The target was large ribosomal subunit protein uL24 from the Parcubacteria group, or possibly one domain of it. The binder was a nanobody (VHH) of 122 residues.

Target sequence: MKIKKGDNVIIITGKDKGKGGKIVRILTLQNKVIVEGLNMMKKHQRPRKSGEKGSMINIAMPIHASNVRKEK

Starting nanobody sequence: QVQLVESGGGSVQPGESLRLSCQASGRLSDFSILAWYRQAPGKQRELVARIFSGGNPDYGDSAWGRFTISRDNTRNTVYLQMTSLNVEDTAVYYCNGREYRGGGASDADDYWGRGTQVTVSS

The two are predicted to dock like this:
């Protein structure tokens, strides 16, 4: 079944297995999708100027399309 | 054993609002999908609203922009805010939680509340 932006999907493998959400972005070249609120990672954001501490931000990481299924 | 208990139903006049609550005995975050269904006399049960674990809502045709689903994981409660009610909204409203253990469609467990009556009388 072909998936597209706006589809509701369920994660079928990995740490978010069984969780669901809406596809908000398709990464066609990588065959990956970004699902709203899922596959979140904290990423260290480098300081913008000398003397500033870096920060941790939450970023939704892409999920390979083979690891999701469409929820009707 | 997970239990879902609805509350907030009752009798109202057309144009009024109600907020339904559904409290879970387990963690709401364990559900892949939380939903409200309704069944009017003589009709099939129909989806009113659902919310996925990622936070996005999805609404059935009956909502017509009048209803809002939300959840509060700290209170283990999912809500259905209903506004601009009319007599066609009279039904028993059921809370449903769906858990996909393996992610596959055949691995689904559905948990149902006993329902709460909403009556809109003209």
């Amino acid at each position: 079944m072909k998936i597209k932006k706006g589809d509701n999907v369920i994660i079928i493998t990995g740490k978010d297995k069984g969780k669901g959400g809406k596809i908000v972005r398709i990464l066609t070249l990588q065959n990956k999708v970004i699902v709203e609120g899922l596959n979140m990672m904290k990423k260290h954001q480098r300081p913008r100027k000398s003397g500033e501490k870096g920060s941790m931000i939450n970023i939704a990481m892409p999920i390979h399309a083979s690891n999701v299924r469409k929820e009707k | 054993q997970v239990q879902l208990v609805e509350s907030g139903g009752g009798s109202v006049q057309p144009g009024e609002s109600l907020r339904l609550s559904c409290q879970a005995s387990g963690r709401l975050s364990d559900f892949s999908i939380l939903a409200w269904y309704r069944q009017a006399p003589g009709k099939q049960r129909e989806l009113v609203a659902r919310i996925f674990s990622g936070g996005n809502p999805d609404y059935g045709d009956s909502a017509w922009g009048r209803f809002t689903i939300s959840r509060d994981n700290t209170r283990n409660t999912v809500y259905l805010q209903m506004t601009s009610l009319n007599v066609e909204d009279t039904a028993v409203y059921y809370c449903n939680g769906r858990e996909y253990r393996g992610g596959g469609a055949s691995d689904a467990d559905d948990y149902w509340g006993r329902g709460t009556q909403v009556t809109v009388s003209s």

The site combined strands of the target (Asn8 to Ile10, Gly18 to Lys22, Arg69 and Lys70) with loops (Ile12, Lys17, Glu36 to Leu38, Glu71 and Lys72). Its glycines left backbone accessible among isoleucines and charged side chains. The nanobody met it with all three CDR loops. Numbering runs sequentially along each chain and follows no antibody scheme.

Every structure and outcome here was computed, and none was measured in a laboratory. Each variant was made from the working design, meaning the best so far, and compared with it. All substitutions were in the nanobody.

The first variant combined F52Y in CDR2 with G103S in CDR3, and its predicted binding was weaker. Phe52 had rested against the target's Asn8, Ile10, Gly20, Gly21 and Glu71, whereas Gly103 had only grazed the surface. Each substitution added a hydroxyl, but the variant could not be placed reliably, and the pair alone did not show which was responsible.

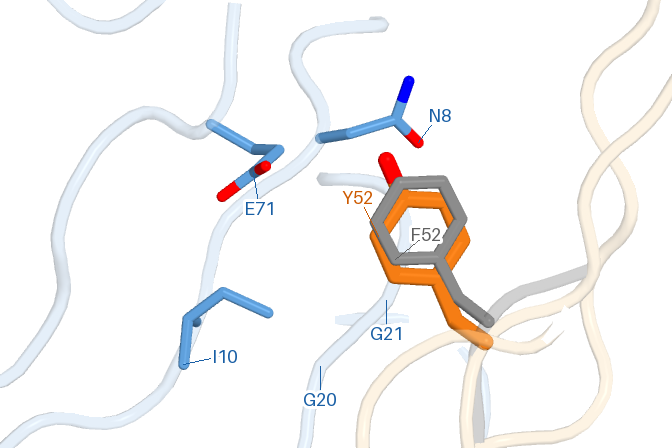
F52Y beside target residues Asn8, Ile10, Gly20, Gly21 and Glu71, with the old side chain gray, the new one orange and the target blue. These views use one predicted model apiece and draw its polar contacts as dashes; the description keeps to bonds found in a majority of the models.

With S53E and N56L, both in CDR2, the nanobody was expected to be a weaker binder. Ser53 had hydrogen-bonded to the backbone of the target's Gly20, and Asn56 to its Asn8 and the backbone of its Lys22. Leucine cannot make side-chain hydrogen bonds, and glutamate is longer than serine and charged. Either could have mattered, and no dependable pose emerged.

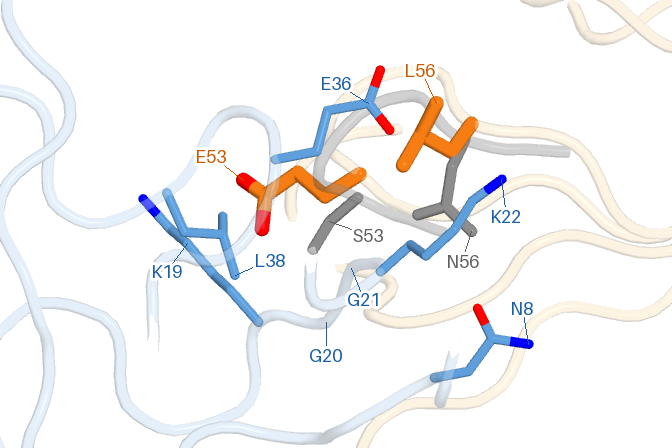
S53E and N56L, laid onto the earlier design's pose, near target residues Asn8, Lys19, Gly20 and Lys22.

Pairing S32A in CDR1 with S53K weakened predicted binding. These serines had bonded to the target backbone at Gly18 and Gly20, respectively. Alanine removed one hydroxyl, while lysine brought a positive charge to a position beside the target's Lys19, where repulsion was plausible. The variant's placement was too uncertain to separate these effects.

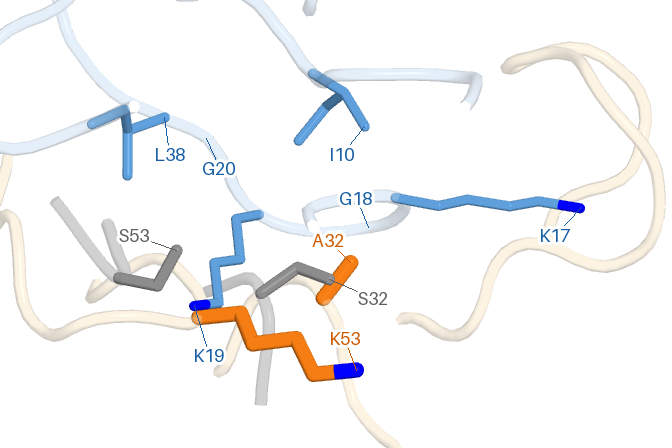
S32A and S53K near target residues Gly18, Lys19 and Gly20.

Y100F in CDR3 gave a variant expected to be a weaker binder. Tyr100 had lain against the target's Ile10, Arg69 and Glu71 and hydrogen-bonded to that glutamate. Phenylalanine differs only in lacking the hydroxyl, so the bond probably helped hold the ring in place, although there was no trustworthy pose to confirm this.

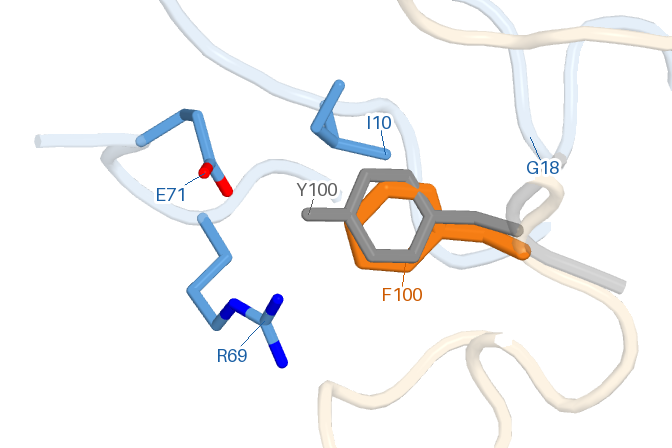
Y100F with target residues Ile10, Arg69 and Glu71.

For R50N in CDR2, predicted binding was weaker. Arg50 had reached the backbone of the target's Lys72 with a hydrogen bond. The new complex was not modelled with confidence, but asparagine, though also a donor, was probably too short to span that distance.

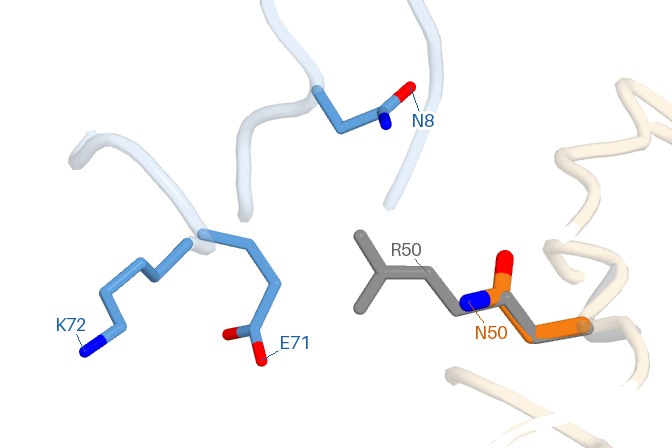
R50N, laid onto the earlier design's pose, near target residues Asn8, Glu71 and Lys72.

G103S alone was expected to make a stronger binder. Glycine had merely brushed the target's Ile12, Lys17 and Arg69, whereas serine settled against Ile12 and used its own backbone to hydrogen-bond to Arg69. A side chain here may have both supplied contact and restrained a flexible loop. This variant became the working design, and it cast suspicion on F52Y in the earlier pair.

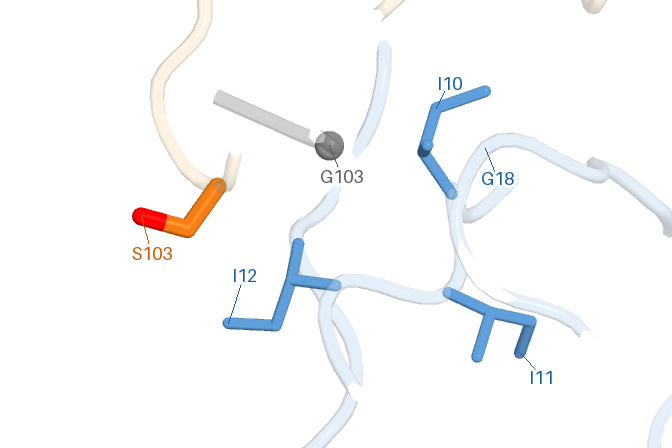
G103S beside target residues Ile10, Ile11, Ile12 and Gly18.

Further along CDR3, G104S and A105Q together made predicted binding stronger. Position 104 stayed in only faint contact with the target's Arg69. Ala105 had been similarly marginal, but glutamine lay along Arg69 and hydrogen-bonded to the target's Glu71. The gain could have come from these contacts or from a stiffer loop with one glycine fewer. Both substitutions were carried forward.

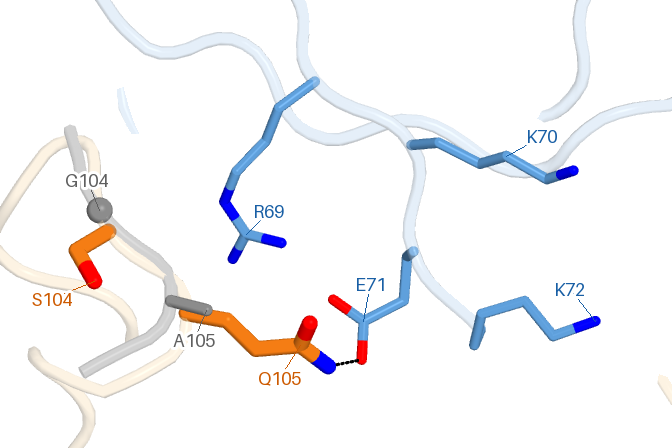
G104S and A105Q near target residues Arg69, Lys70, Glu71 and Lys72.

The N56S variant was expected to be a stronger binder. Serine gave up the asparagine's bond to the target's Asn8 and its close contact with Gly21 and Lys22, but kept the bond to the Lys22 backbone and came to rest against Glu36. A smaller polar side chain may have let CDR2 sit more comfortably. Ser56 joined the working design.

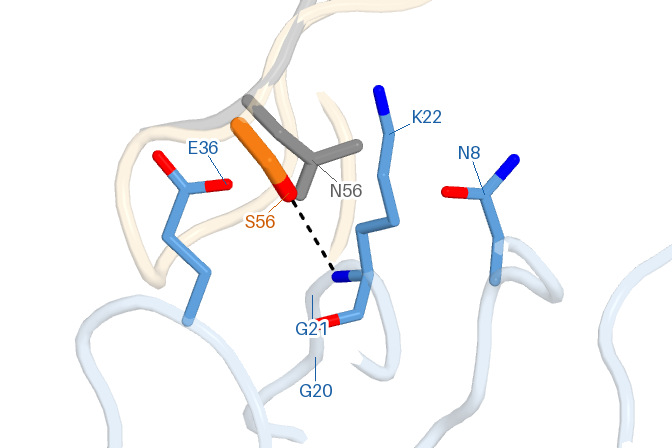
N56S among target residues Asn8, Gly21, Lys22 and Glu36.

When F52Y was combined with Q105S, predicted binding was much weaker. Tyr52 touched the same target residues as phenylalanine and gained no hydrogen bond, so its hydroxyl may have been crowded or left without a partner. Ser105 lost the bond to the target's Glu71 and scarcely reached Arg69. F52Y had now appeared in two unfavorable pairs, though never alone.

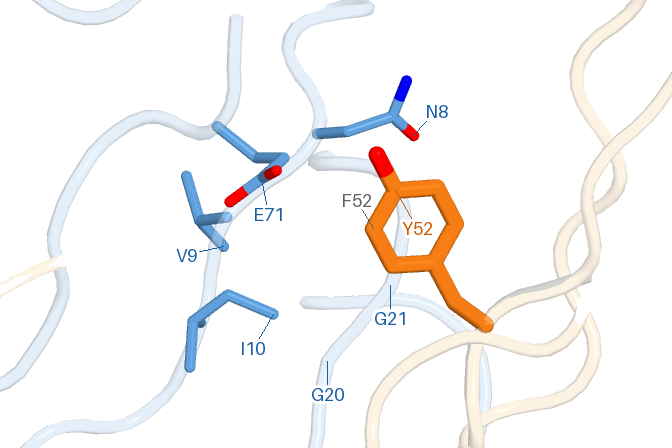
F52Y against target residues Asn8, Ile10, Gly20, Gly21 and Glu71.

R50L was expected to give a much weaker binder. Leucine could not reproduce the arginine's hydrogen bond to the backbone of the target's Lys72, and the variant had no reliable placement. Together with R50N, this suggested a need for arginine's reach, its charge or both.

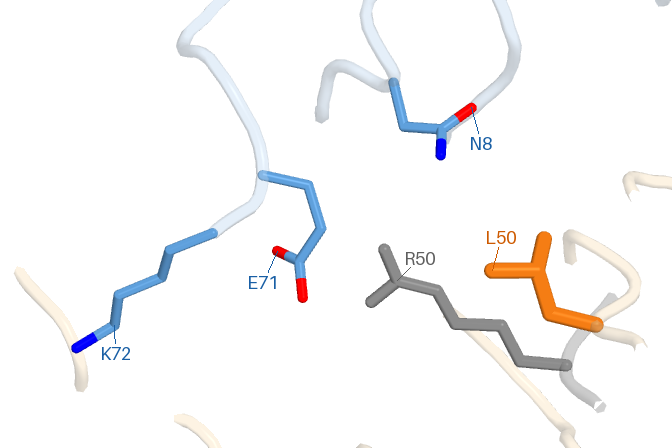
R50L near target residues Asn8, Glu71 and Lys72.

Predicted binding was far weaker with I33V in CDR1 and S104P in CDR3. Ile33 had leaned on the target's Glu71, while the shorter valine only skimmed Ile10, and Pro104 made no lasting contact. Elsewhere, the nanobody's Tyr100 lost touch with the target's Arg69, and its Ser103 lost both Ile12 and the bond to Arg69. Proline restricts the backbone and may have reshaped the loop, but neither substitution was tested separately.

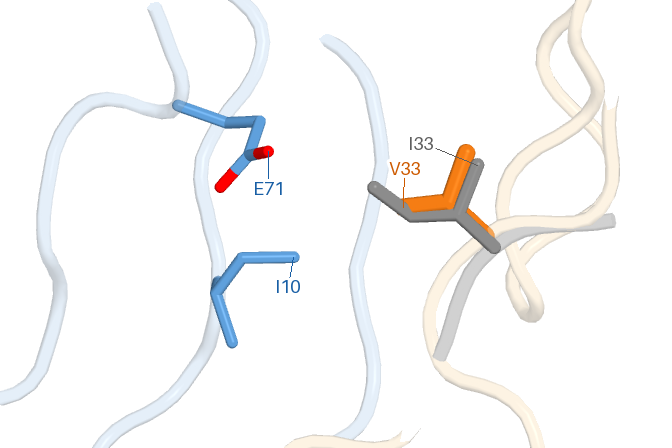
I33V beside target residues Ile10 and Glu71.

The variant carrying S32F and S103A was expected to be a far weaker binder. A bulky ring replaced the serine that had bonded to the backbone of the target's Gly18. Alanine could in principle have kept the Ile12 contact and backbone bond made by Ser103, so crowding at position 32 was a reasonable guess, but the pose was too doubtful to check.

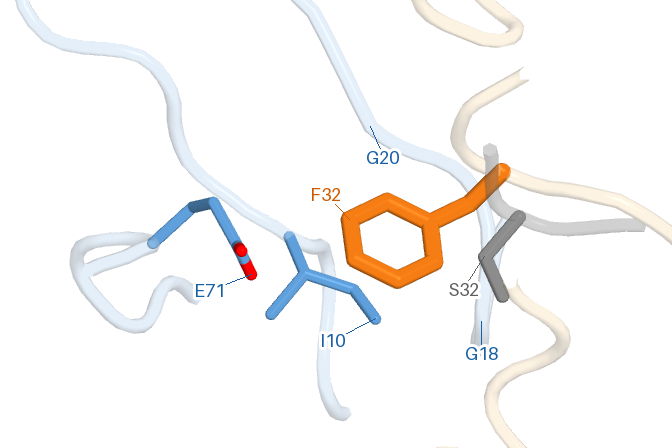
S32F near target residues Ile10, Gly18, Gly20 and Glu71.

On its own, S32Q made predicted binding much weaker. Glutamine can donate hydrogen bonds, as serine had to the target's Gly18, yet no convincing pose was found. The longer side chain may not have fitted so close to the target backbone.

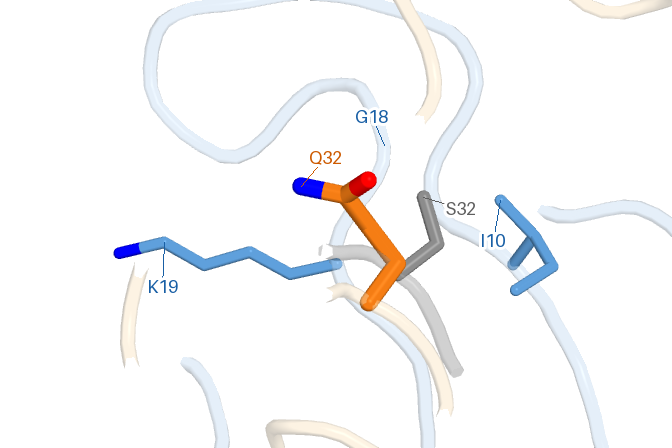
S32Q near target residues Ile10, Gly18 and Lys19.

S32A left predicted binding essentially unchanged. Alanine lost the bond to the target's Gly18 and only lightly touched Ile10, Gly18 and Gly20. Small size therefore seemed to matter more than the hydroxyl, which also made S53K the likelier cause of the earlier S32A and S53K result. The working design kept Ser32.

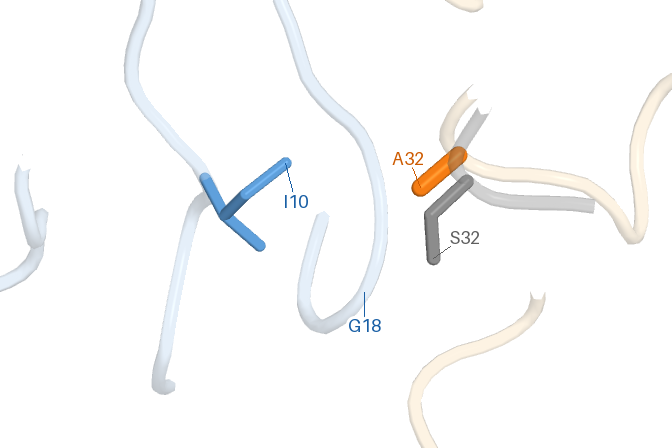
S32A beside target residues Ile10 and Gly18.

With Q105S alone, the nanobody was expected to bind about as well as the working design. Serine lost the glutamine's bond to the target's Glu71 and most of its contact with Arg69, so those interactions apparently contributed little. This pointed to F52Y as the source of the large drop when the two were combined, and cautioned against crediting the glutamine for the earlier gain. Gln105 was retained.

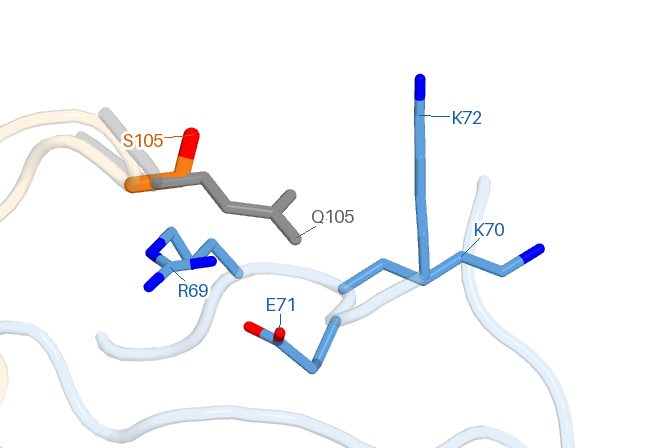
Q105S near target residues Arg69, Lys70, Glu71 and Lys72.

S103R made no appreciable difference to predicted binding. Like serine, arginine lay against the target's Ile12 and bonded through its backbone to Arg69. That two such different residues served equally suggested that the benefit over glycine came from the main chain and the base of the side chain. Ser103 stayed.

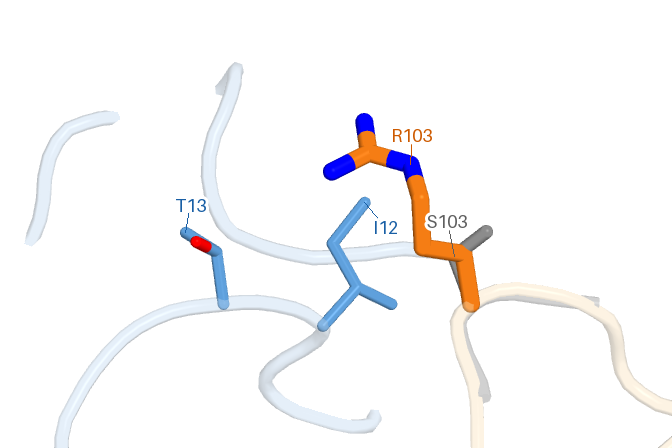
S103R beside target residues Ile12 and Thr13.

The Y100R variant was expected to be a much weaker binder. Arginine might have paired with the target's Glu71, but it lacked the tyrosine's ring against Ile10 and brought a positive charge near Arg69. Its pose remained unresolved. Taken with Y100F, the result implied that both ring and hydroxyl were useful.

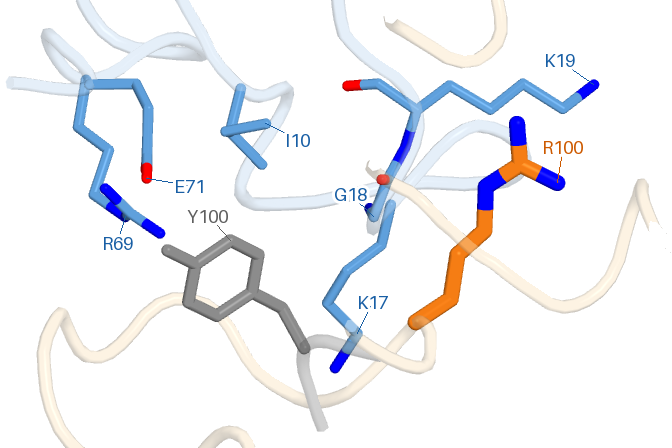
Y100R, laid onto the earlier design's pose, near target residues Ile10, Arg69 and Glu71.

For G54A in CDR2, predicted binding was about the same. Alanine preserved the glycine's main-chain hydrogen bond with the target's Gly20 and added contact with its Gly37 and Leu38, while the nanobody's Ile33 gained contact with the target's Ile10. The contacts did not explain why this brought no benefit, and the substitution was not adopted.

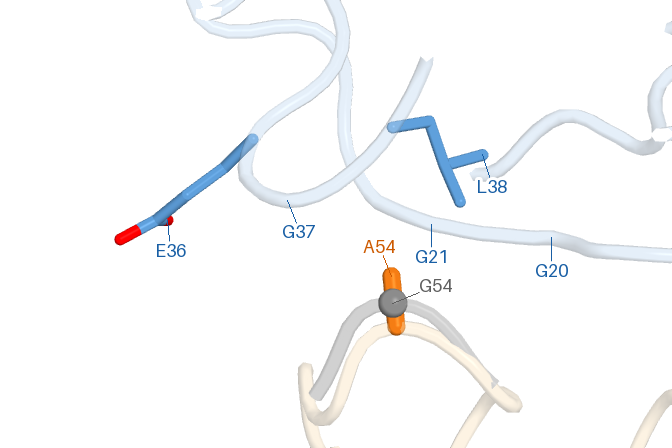
G54A among target residues Gly20, Gly37 and Leu38.

The best design overall thus carried N56S, G103S, G104S and A105Q. It was expected to be a much stronger binder than the starting nanobody, although its interface was modelled with only moderate confidence.

Final nanobody sequence: QVQLVESGGGSVQPGESLRLSCQASGRLSDFSILAWYRQAPGKQRELVARIFSGGSPDYGDSAWGRFTISRDNTRNTVYLQMTSLNVEDTAVYYCNGREYRGSSQSDADDYWGRGTQVTVSS

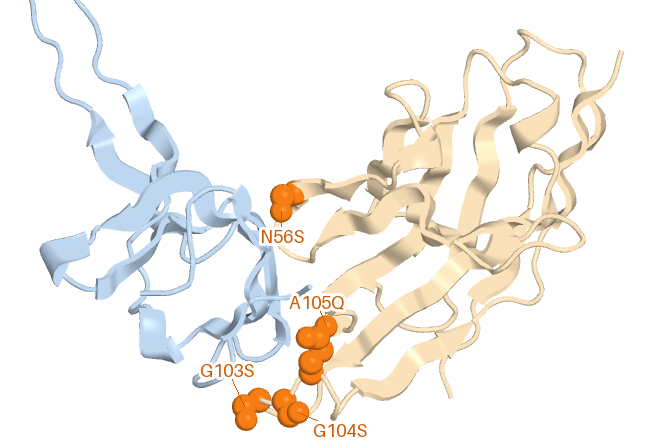
The whole final complex, with the target pale blue, the nanobody pale orange and the side chains that differ from the start as orange spheres.

For this target, the predictions favored two aromatic nanobody residues around the target's Ile10 and Glu71: phenylalanine at 52, lying over the glycine-rich strand, and tyrosine at 100, bonding to the glutamate. They also favored Arg50, which reached the target's Lys72 backbone. Small residues suited the positions facing the backbone from Gly18 to Lys22: serine or alanine at 32, glycine or alanine at 54, and serine at 56 and probably 53. In CDR3, serine or arginine at 103 rested on the target's Ile12, while 105 accepted glutamine or serine. The nanobody's Ile33 and Asp58 met the target's Glu71 and Asn8, respectively, but their individual value was not established.

The predictions argued against shortening Arg50, removing the ring or hydroxyl of Tyr100, enlarging position 32 and, by inference, adding a hydroxyl to Phe52. Long charged residues at 53, leucine at 56, valine at 33 and proline at 104 were suspect, though each appeared only in a pair. Overall, they favored keeping the aromatic core, fitting small side chains against the target's exposed backbone and giving CDR3 a side chain to rest on Ile12.